# Mutations at the interface of a nanobody designed against acylphosphatase

The nanobody covers a largely helical face of *Methanomethylovorans* acylphosphatase, where a hydrophobic patch is bordered by charged side chains, strands and loops. No binding was measured; all structures and outcomes described here are computed predictions.

Target sequence: MVPEYPFMDDGRVLIEVRVCGRVQGVFFRQFTKNTAQELGIVGYARNLSDGCVQVLAEGPKQFVDAFVQRLRVGPPLSRVDSLDVEWKQPSGEFTSFVIRR

Starting nanobody sequence: EVQLVESGGGLVQPGGSLTLSCAASGFTVSRNIMAWYRQAPGKKRELVAGIMKSGITVYMDSVKGRFTISRDNAKNSVYLQMNSLRAEDTAVYYCATVKLPPSRGYLEVIPLLWGQGTLVTVSS

Predicted starting complex, target first:
Amino acid sequence: MVPEYPFMDDGRVLIEVRVCGRVQGVFFRQFTKNTAQELGIVGYARNLSDGCVQVLAEGPKQFVDAFVQRLRVGPPLSRVDSLDVEWKQPSGEFTSFVIRR
Amino acid sequence: EVQLVESGGGLVQPGGSLTLSCAASGFTVSRNIMAWYRQAPGKKRELVAGIMKSGITVYMDSVKGRFTISRDNAKNSVYLQMNSLRAEDTAVYYCATVKLPPSRGYLEVIPLLWGQGTLVTVSS
């Protein structure tokens, strides 16, 4: 029996995050993917040539906010020196969270 | 049988504090995603706070910094500590188990089981 009160997602957002510091070669993209999967976030993470990681994340605002806070911590071997968020119109084009080259 | 029982609601003045409790029976709270929802008269039921199986917490914007969701695995219970209460926090508060299927990234927060609710009134 499916509940009669489904949650309506009135606050879906898309963000682009640029994370800089010691964030490549420390499992940051895998940490990001695992966190996204737990929170139901879709999008991708990829390494940038300048040593930063680019993350696109789409989901309910509350979950995206929690996702960003987890990225500020990062995995044990990382050091997040900066984390810049740009808010965008949700695209609806993502169906999972992947690591992209 | 499986149930959620909320308690701790009441009348409180603006700026006051209140702790809501949710006792679960028939299942283990730490193996589930638990959430508090609220519904004000004439409004949609909305997610207030959630706690993931891992312990990651999620909050709606208007309650961040004022409300804290927590769980006590030994008591199989979930709590909502509400501080700096405002008139707009007046609502019936519901404890729920929720599902986050990975398929689409929206419409993923689906309550599977509700409590009966507990009324919180914030008024002078």

Numbering is sequential along each chain and follows no antibody scheme. Residues belong to the nanobody unless marked as the target's. Initially, its CDR2 loop lies over target Glu38, Leu39 and Phe63, while CDR3 reaches target Phe7, Arg12 and Leu39. Each variant is made from the running best and compared with it.

## S103G and L107M

The predicted binding change for S103G with L107M is negligible. In CDR3, Ser103 grazes target Thr95, whereas Gly103 forms a backbone hydrogen bond to target Arg12. Met107 trades leucine's faint contacts with target Phe7 and Asp9 for packing against target Phe63. The new contacts bring no net advantage, and the starting design remains the running best.

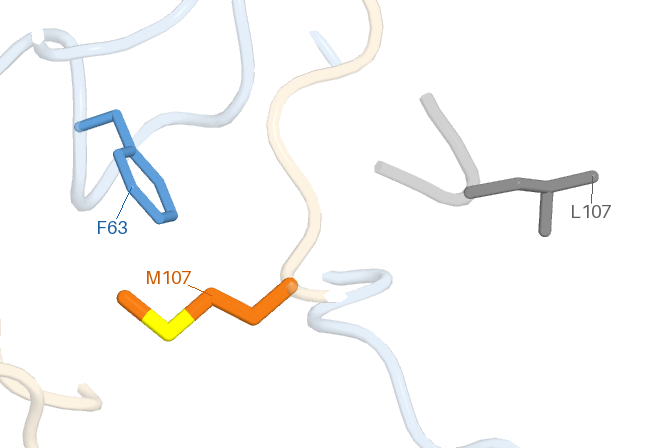
L107M beside target Phe63, with the old binder overlaid on the new pose, the old side chain gray, the new one orange and the target residue blue. Throughout, dashed lines are the polar contacts of just the one model drawn; the text goes by what most predictions agree on, which may be fewer bonds.

## P102D and R104N

For P102D with R104N, predicted binding is steady. Neither proline nor aspartate at CDR3 position 102 holds a target contact. Asn104 loses the backbone hydrogen bond from Arg104 to target Arg12 and only brushes target Thr95, suggesting that this bond is dispensable here. Neither mutation is kept.

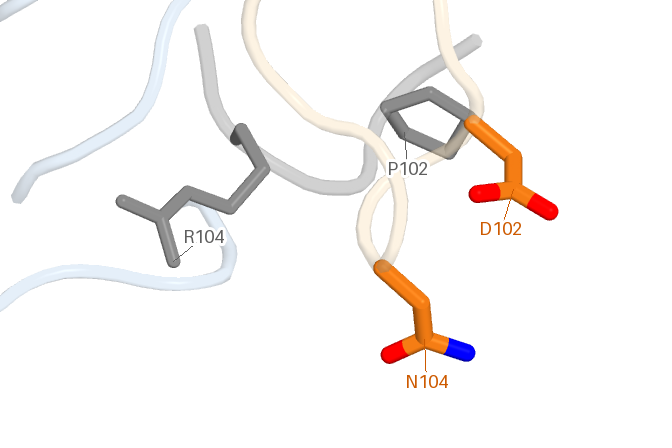
R104N and P102D, with no target residue near enough to draw.

## V58I and L100Y

Modelled binding after V58I with L100Y appears unchanged. In CDR2, Ile58 retains valine's contact with target Phe63 but loses target Gln62. In CDR3, Tyr100 preserves leucine's packing against target Leu39, adds target Phe63, and hydrogen-bonds to the backbone of target Leu39 and Gly40. Despite these additions, the pair is not carried forward.

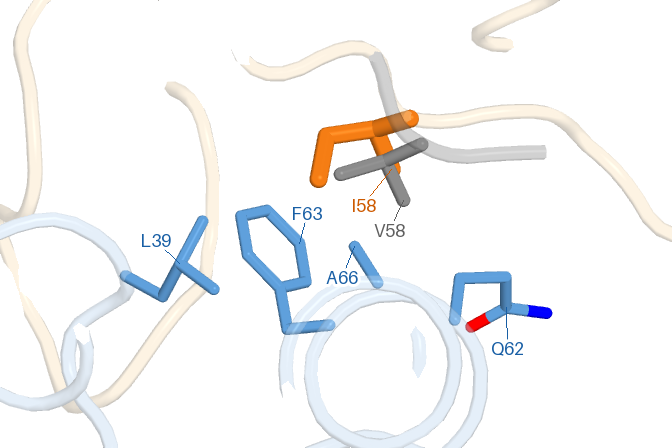
V58I among target Leu39, Gln62, Phe63 and Ala66.

## V58I

The computed binding change for V58I alone is essentially none. Ile58 again touches target Phe63 without target Gln62. Met52 loses target Phe63, while Lys64 is no longer near the like-charged target Lys61. The site seems to tolerate the larger branched side chain without benefit, and Val58 stays.

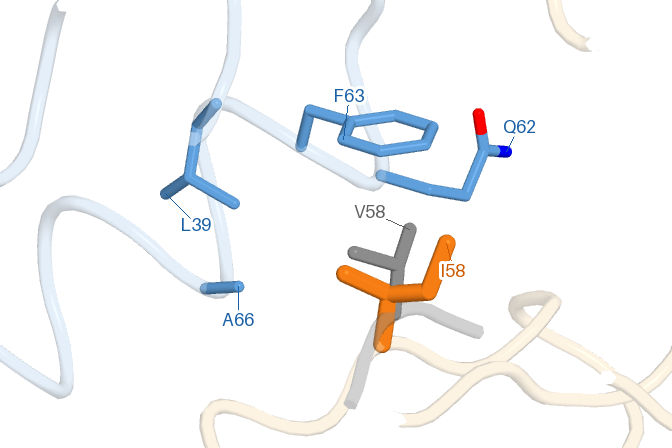
V58I with target Leu39, Gln62, Phe63 and Ala66.

## Y59W and L107D

For Y59W with L107D, predicted binding is far lower. Beforehand, CDR2 Tyr59 only skims target Gln62, and Leu107 skims target Phe7 and Asp9. The variant cannot be placed reliably on the target. A carboxylate near target Asp9 could be repelled, or tryptophan could be too bulky, but the two effects are not separated. Both mutations are dropped.

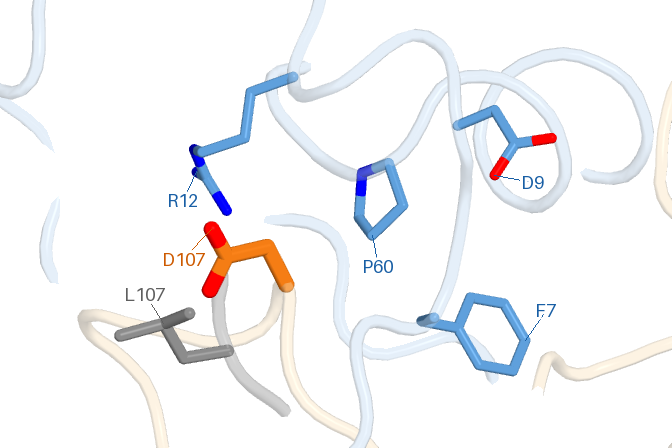
L107D with target Phe7, Asp9, Arg12 and Pro60.

## Y59T

Binding after Y59T is predicted to improve. Threonine, like tyrosine, hardly reaches target Gln62, but the adjacent framework residues Met60 and Asp61 now rest against that glutamine. Met52 loses target Phe63. The smaller side chain may act indirectly, letting its neighbours settle closer to the target helix. This variant becomes the running best.

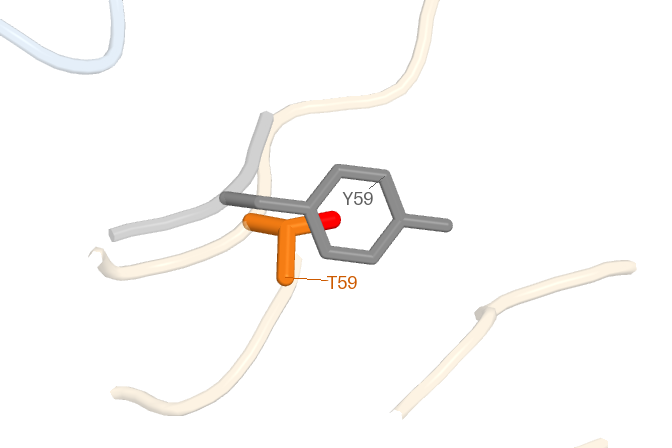
Y59T, with no target residue within drawing range.

## V109I

The predicted binding change for V109I is negligible. In CDR3, Val109 packs against target Phe7 and shares a main-chain hydrogen bond with it. Ile109 keeps the packing and reaches target Phe63 but loses the bond, while Tyr106 gains contact with target Arg12. These changes may offset one another, and the running best stands.

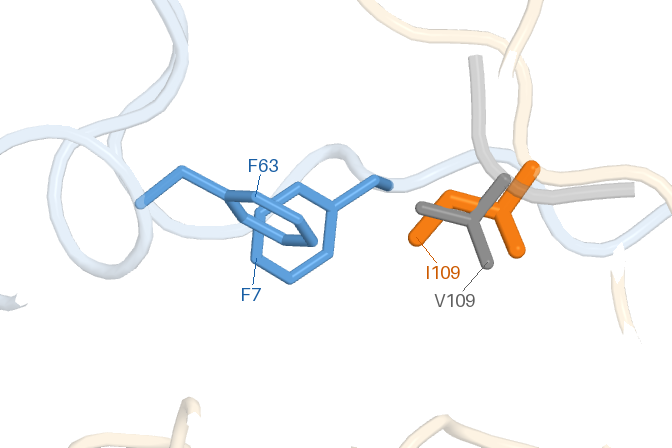
V109I with target Phe7 and Phe63.

## R31S and S54K

For R31S with S54K, modelled binding is lower. CDR1 position 31 has no persistent contact in either form. In CDR2, Lys54 keeps the backbone hydrogen bond to target Glu38 but replaces serine's side-chain hydrogen bond with packing; no salt bridge appears despite the opposite charges.

Elsewhere, Ile56 gains target Glu38, Leu100 takes over target Phe63 from Leu107, and Gly105 loses its backbone hydrogen bond to target Arg12. The decline cannot be assigned to either mutation, and the pair is set aside.

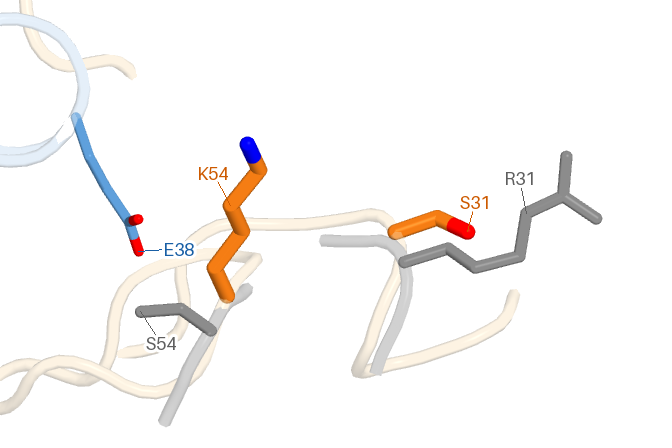
S54K and R31S, shown with target Glu38.

## S54K and V109I

Computed binding after S54K with V109I appears reduced. Lys54 makes the same exchange at target Glu38, which Ile56 again touches. Ile109 gives up both of valine's interactions with target Phe7 and meets target Phe63, while Leu107 loses that ring. The losses may outweigh the new packing in this setting, and the variant is discarded.

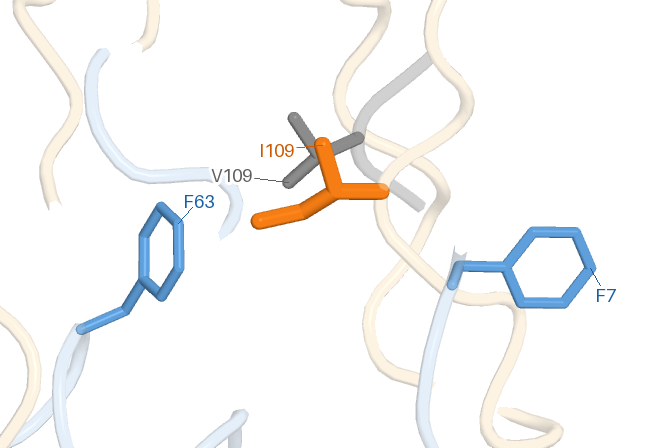
V109I alongside target Phe7 and Phe63.

## S54D and L107I

The predicted binding change for S54D with L107I is a large decrease. In the running best, Ser54 hydrogen-bonds to target Glu38, and Leu107 lies against target Pro60 and Phe63. No dependable complex emerges for the variant. Aspartate may repel the glutamate, and isoleucine's branching nearer the backbone may fit poorly. Neither is retained.

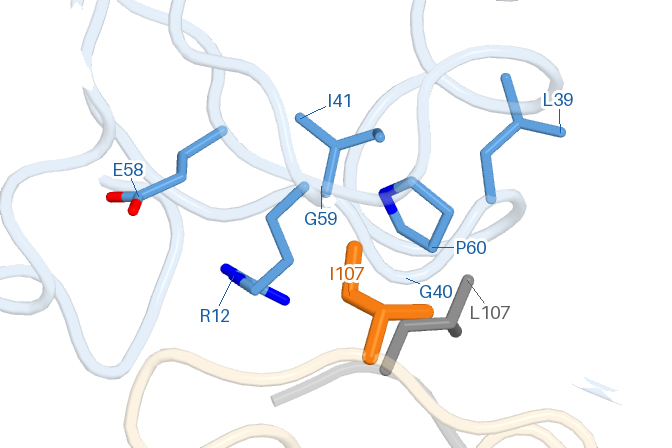
L107I with nearby target residues including Arg12, Leu39, Gly40 and Pro60.

## I56Q and V109M

For I56Q with V109M, predicted binding is much lower. CDR2 Ile56 had packed against target Leu39 and Arg70, and Val109 had paired with target Phe7, but the variant's placement is uncertain. Polar glutamine may suit the leucine surface poorly, although methionine could also be responsible. The running best is unchanged.

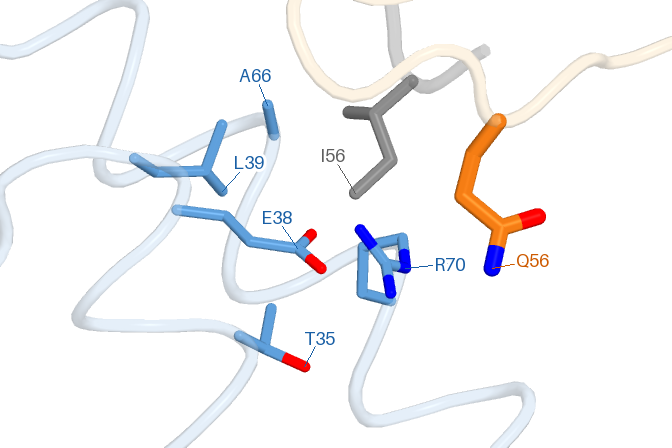
I56Q among target Thr35, Glu38, Leu39, Ala66 and Arg70.

## I56W and T59L

Modelled binding after I56W with T59L appears sharply reduced. The mutations replace Ile56, against target Leu39 and Arg70, and Thr59, at the fringe of target Gln62. The resulting complex is too uncertain for new contacts to be read. Added bulk at either site is a possible cause, and both mutations are rejected.

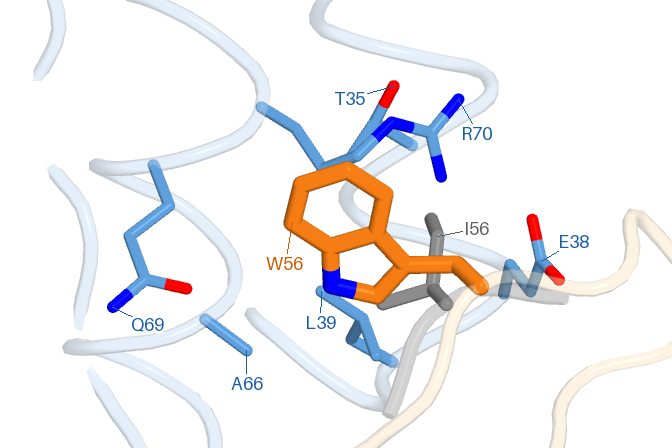
I56W with surrounding target residues including Thr35, Glu38, Leu39 and Arg70.

## S54K and P101F

The computed binding change for S54K with P101F is an increase. Lys54 again trades a side-chain hydrogen bond for packing at target Glu38, joined by Ile56. CDR3 position 101 has no lasting contact before or after. However, Pro102 now meets target Gly40 and Arg104 hydrogen-bonds to the backbone of target Gly92, while Gly105 loses its bond to target Arg12.

Because the other S54K pairs fare worse, replacing the conformationally restricted proline plausibly helps by reshaping CDR3, although P101F is not tested alone. Both mutations join Y59T in the running best.

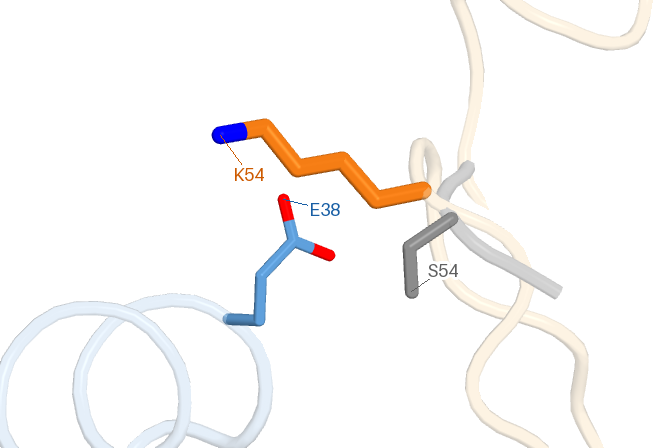
S54K beside target Glu38.

## I56W

For I56W alone, predicted binding is far lower. Ile56 contacts target Glu38, Leu39 and Arg70, whereas Trp56 contacts target Thr35 and Arg70. The indole is probably too large to take isoleucine's place against target Leu39. This mutation could therefore account for the decline seen with T59L. Ile56 stays.

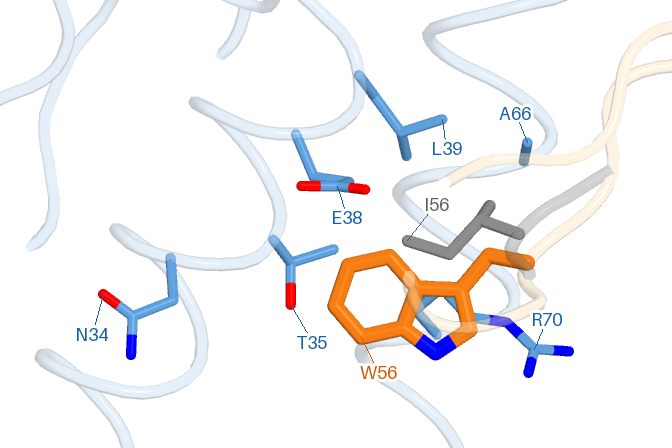
I56W among target Asn34, Thr35, Glu38, Leu39, Ala66 and Arg70.

## R31S

Binding after R31S is predicted to be about the same. Neither residue engages the target consistently, although Arg104 gains a backbone hydrogen bond to target Arg12. This hints that S54K drove the earlier decline of R31S with S54K, but the backgrounds differ. Arg31 is retained.

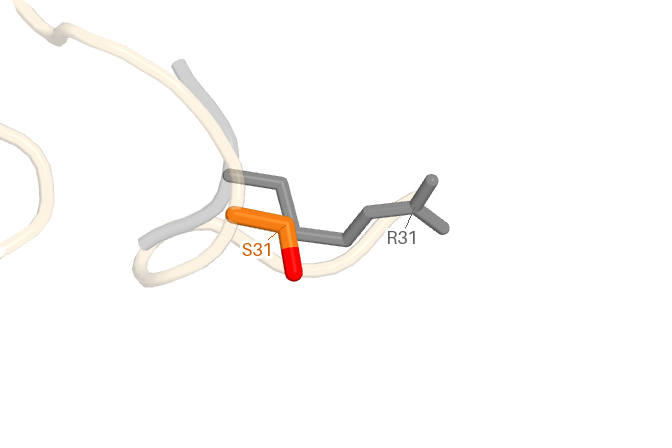
R31S, with no target residue close enough to show.

## L100Y

The modelled binding change for L100Y is a large decrease. Leu100 sits against target Leu39 and Phe63, whereas Tyr100 merely grazes target Gln37 and Glu38. Asp61, Pro102 and Arg104 also lose their packing against target Gln62, Gly40 and Gly92, respectively. Tyrosine is tolerated alongside V58I in the starting design, so the altered CDR3 may now leave it less room. Leu100 stays.

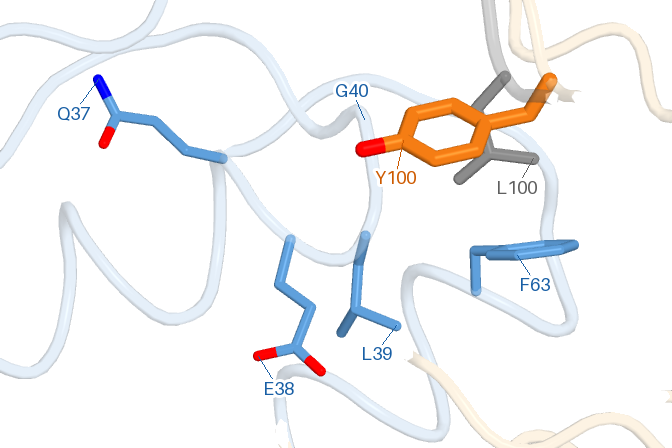
L100Y with target Gln37, Glu38, Leu39, Gly40 and Phe63.

## V98I and V109I

For V98I with V109I, predicted binding is higher. CDR3 position 98 makes no stable contact in either form. Val109 by now only brushes target Phe63, and the longer Ile109 packs against it. Arg104 gains a backbone hydrogen bond to target Arg12, and Leu107 reaches target Gly40. Unlike in earlier V109I variants, there is no hydrogen bond with target Phe7 to lose, which may explain the difference, though Ile98 could contribute indirectly. Both mutations are kept.

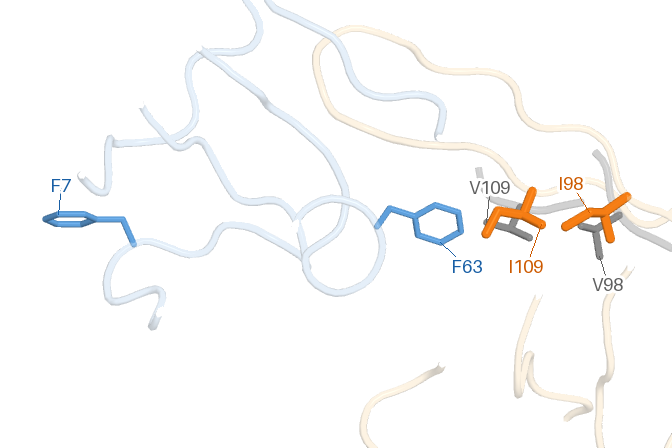
V109I and V98I with target Phe7 and Phe63.

## S54K, Y59T, V98I, P101F and V109I together

The overall best design carries these five mutations. Its interface is modelled with confidence, and its predicted binding is far better than that of the starting design.

Final sequence: EVQLVESGGGLVQPGGSLTLSCAASGFTVSRNIMAWYRQAPGKKRELVAGIMKKGITVTMDSVKGRFTISRDNAKNSVYLQMNSLRAEDTAVYYCATIKLFPSRGYLEIIPLLWGQGTLVTVSS

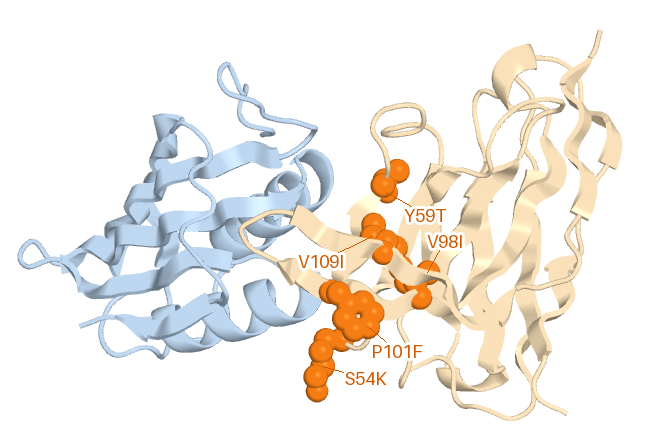
The final complex, with the target pale blue, the nanobody pale orange and the side chains that differ from the start as orange spheres.

The predictions favor covering target Leu39 and Phe63 with medium-sized hydrophobic side chains: Met52, Ile56, Val58, Leu100, Leu107 and Ile109. Polar contacts surround this core. The backbones of Lys53 and Lys54 hydrogen-bond to target Glu38, Arg104 links target Arg12 and Gly92, and framework Asp61 and Lys64 form salt bridges with target Lys61 and Asp65, respectively.

They also favor changes with little direct contact: a small threonine at 59 and, as members of pairs, Phe101 with Lys54 and Ile98 with Ile109. They disfavor tryptophan at 56 and, in the altered CDR3, tyrosine at 100. Aspartate at 54 or 107 and glutamine at 56 are suspect, though seen only in double mutants. Extra contacts alone do not ensure better predicted binding, and a mutation's value can shift as the surrounding loops change.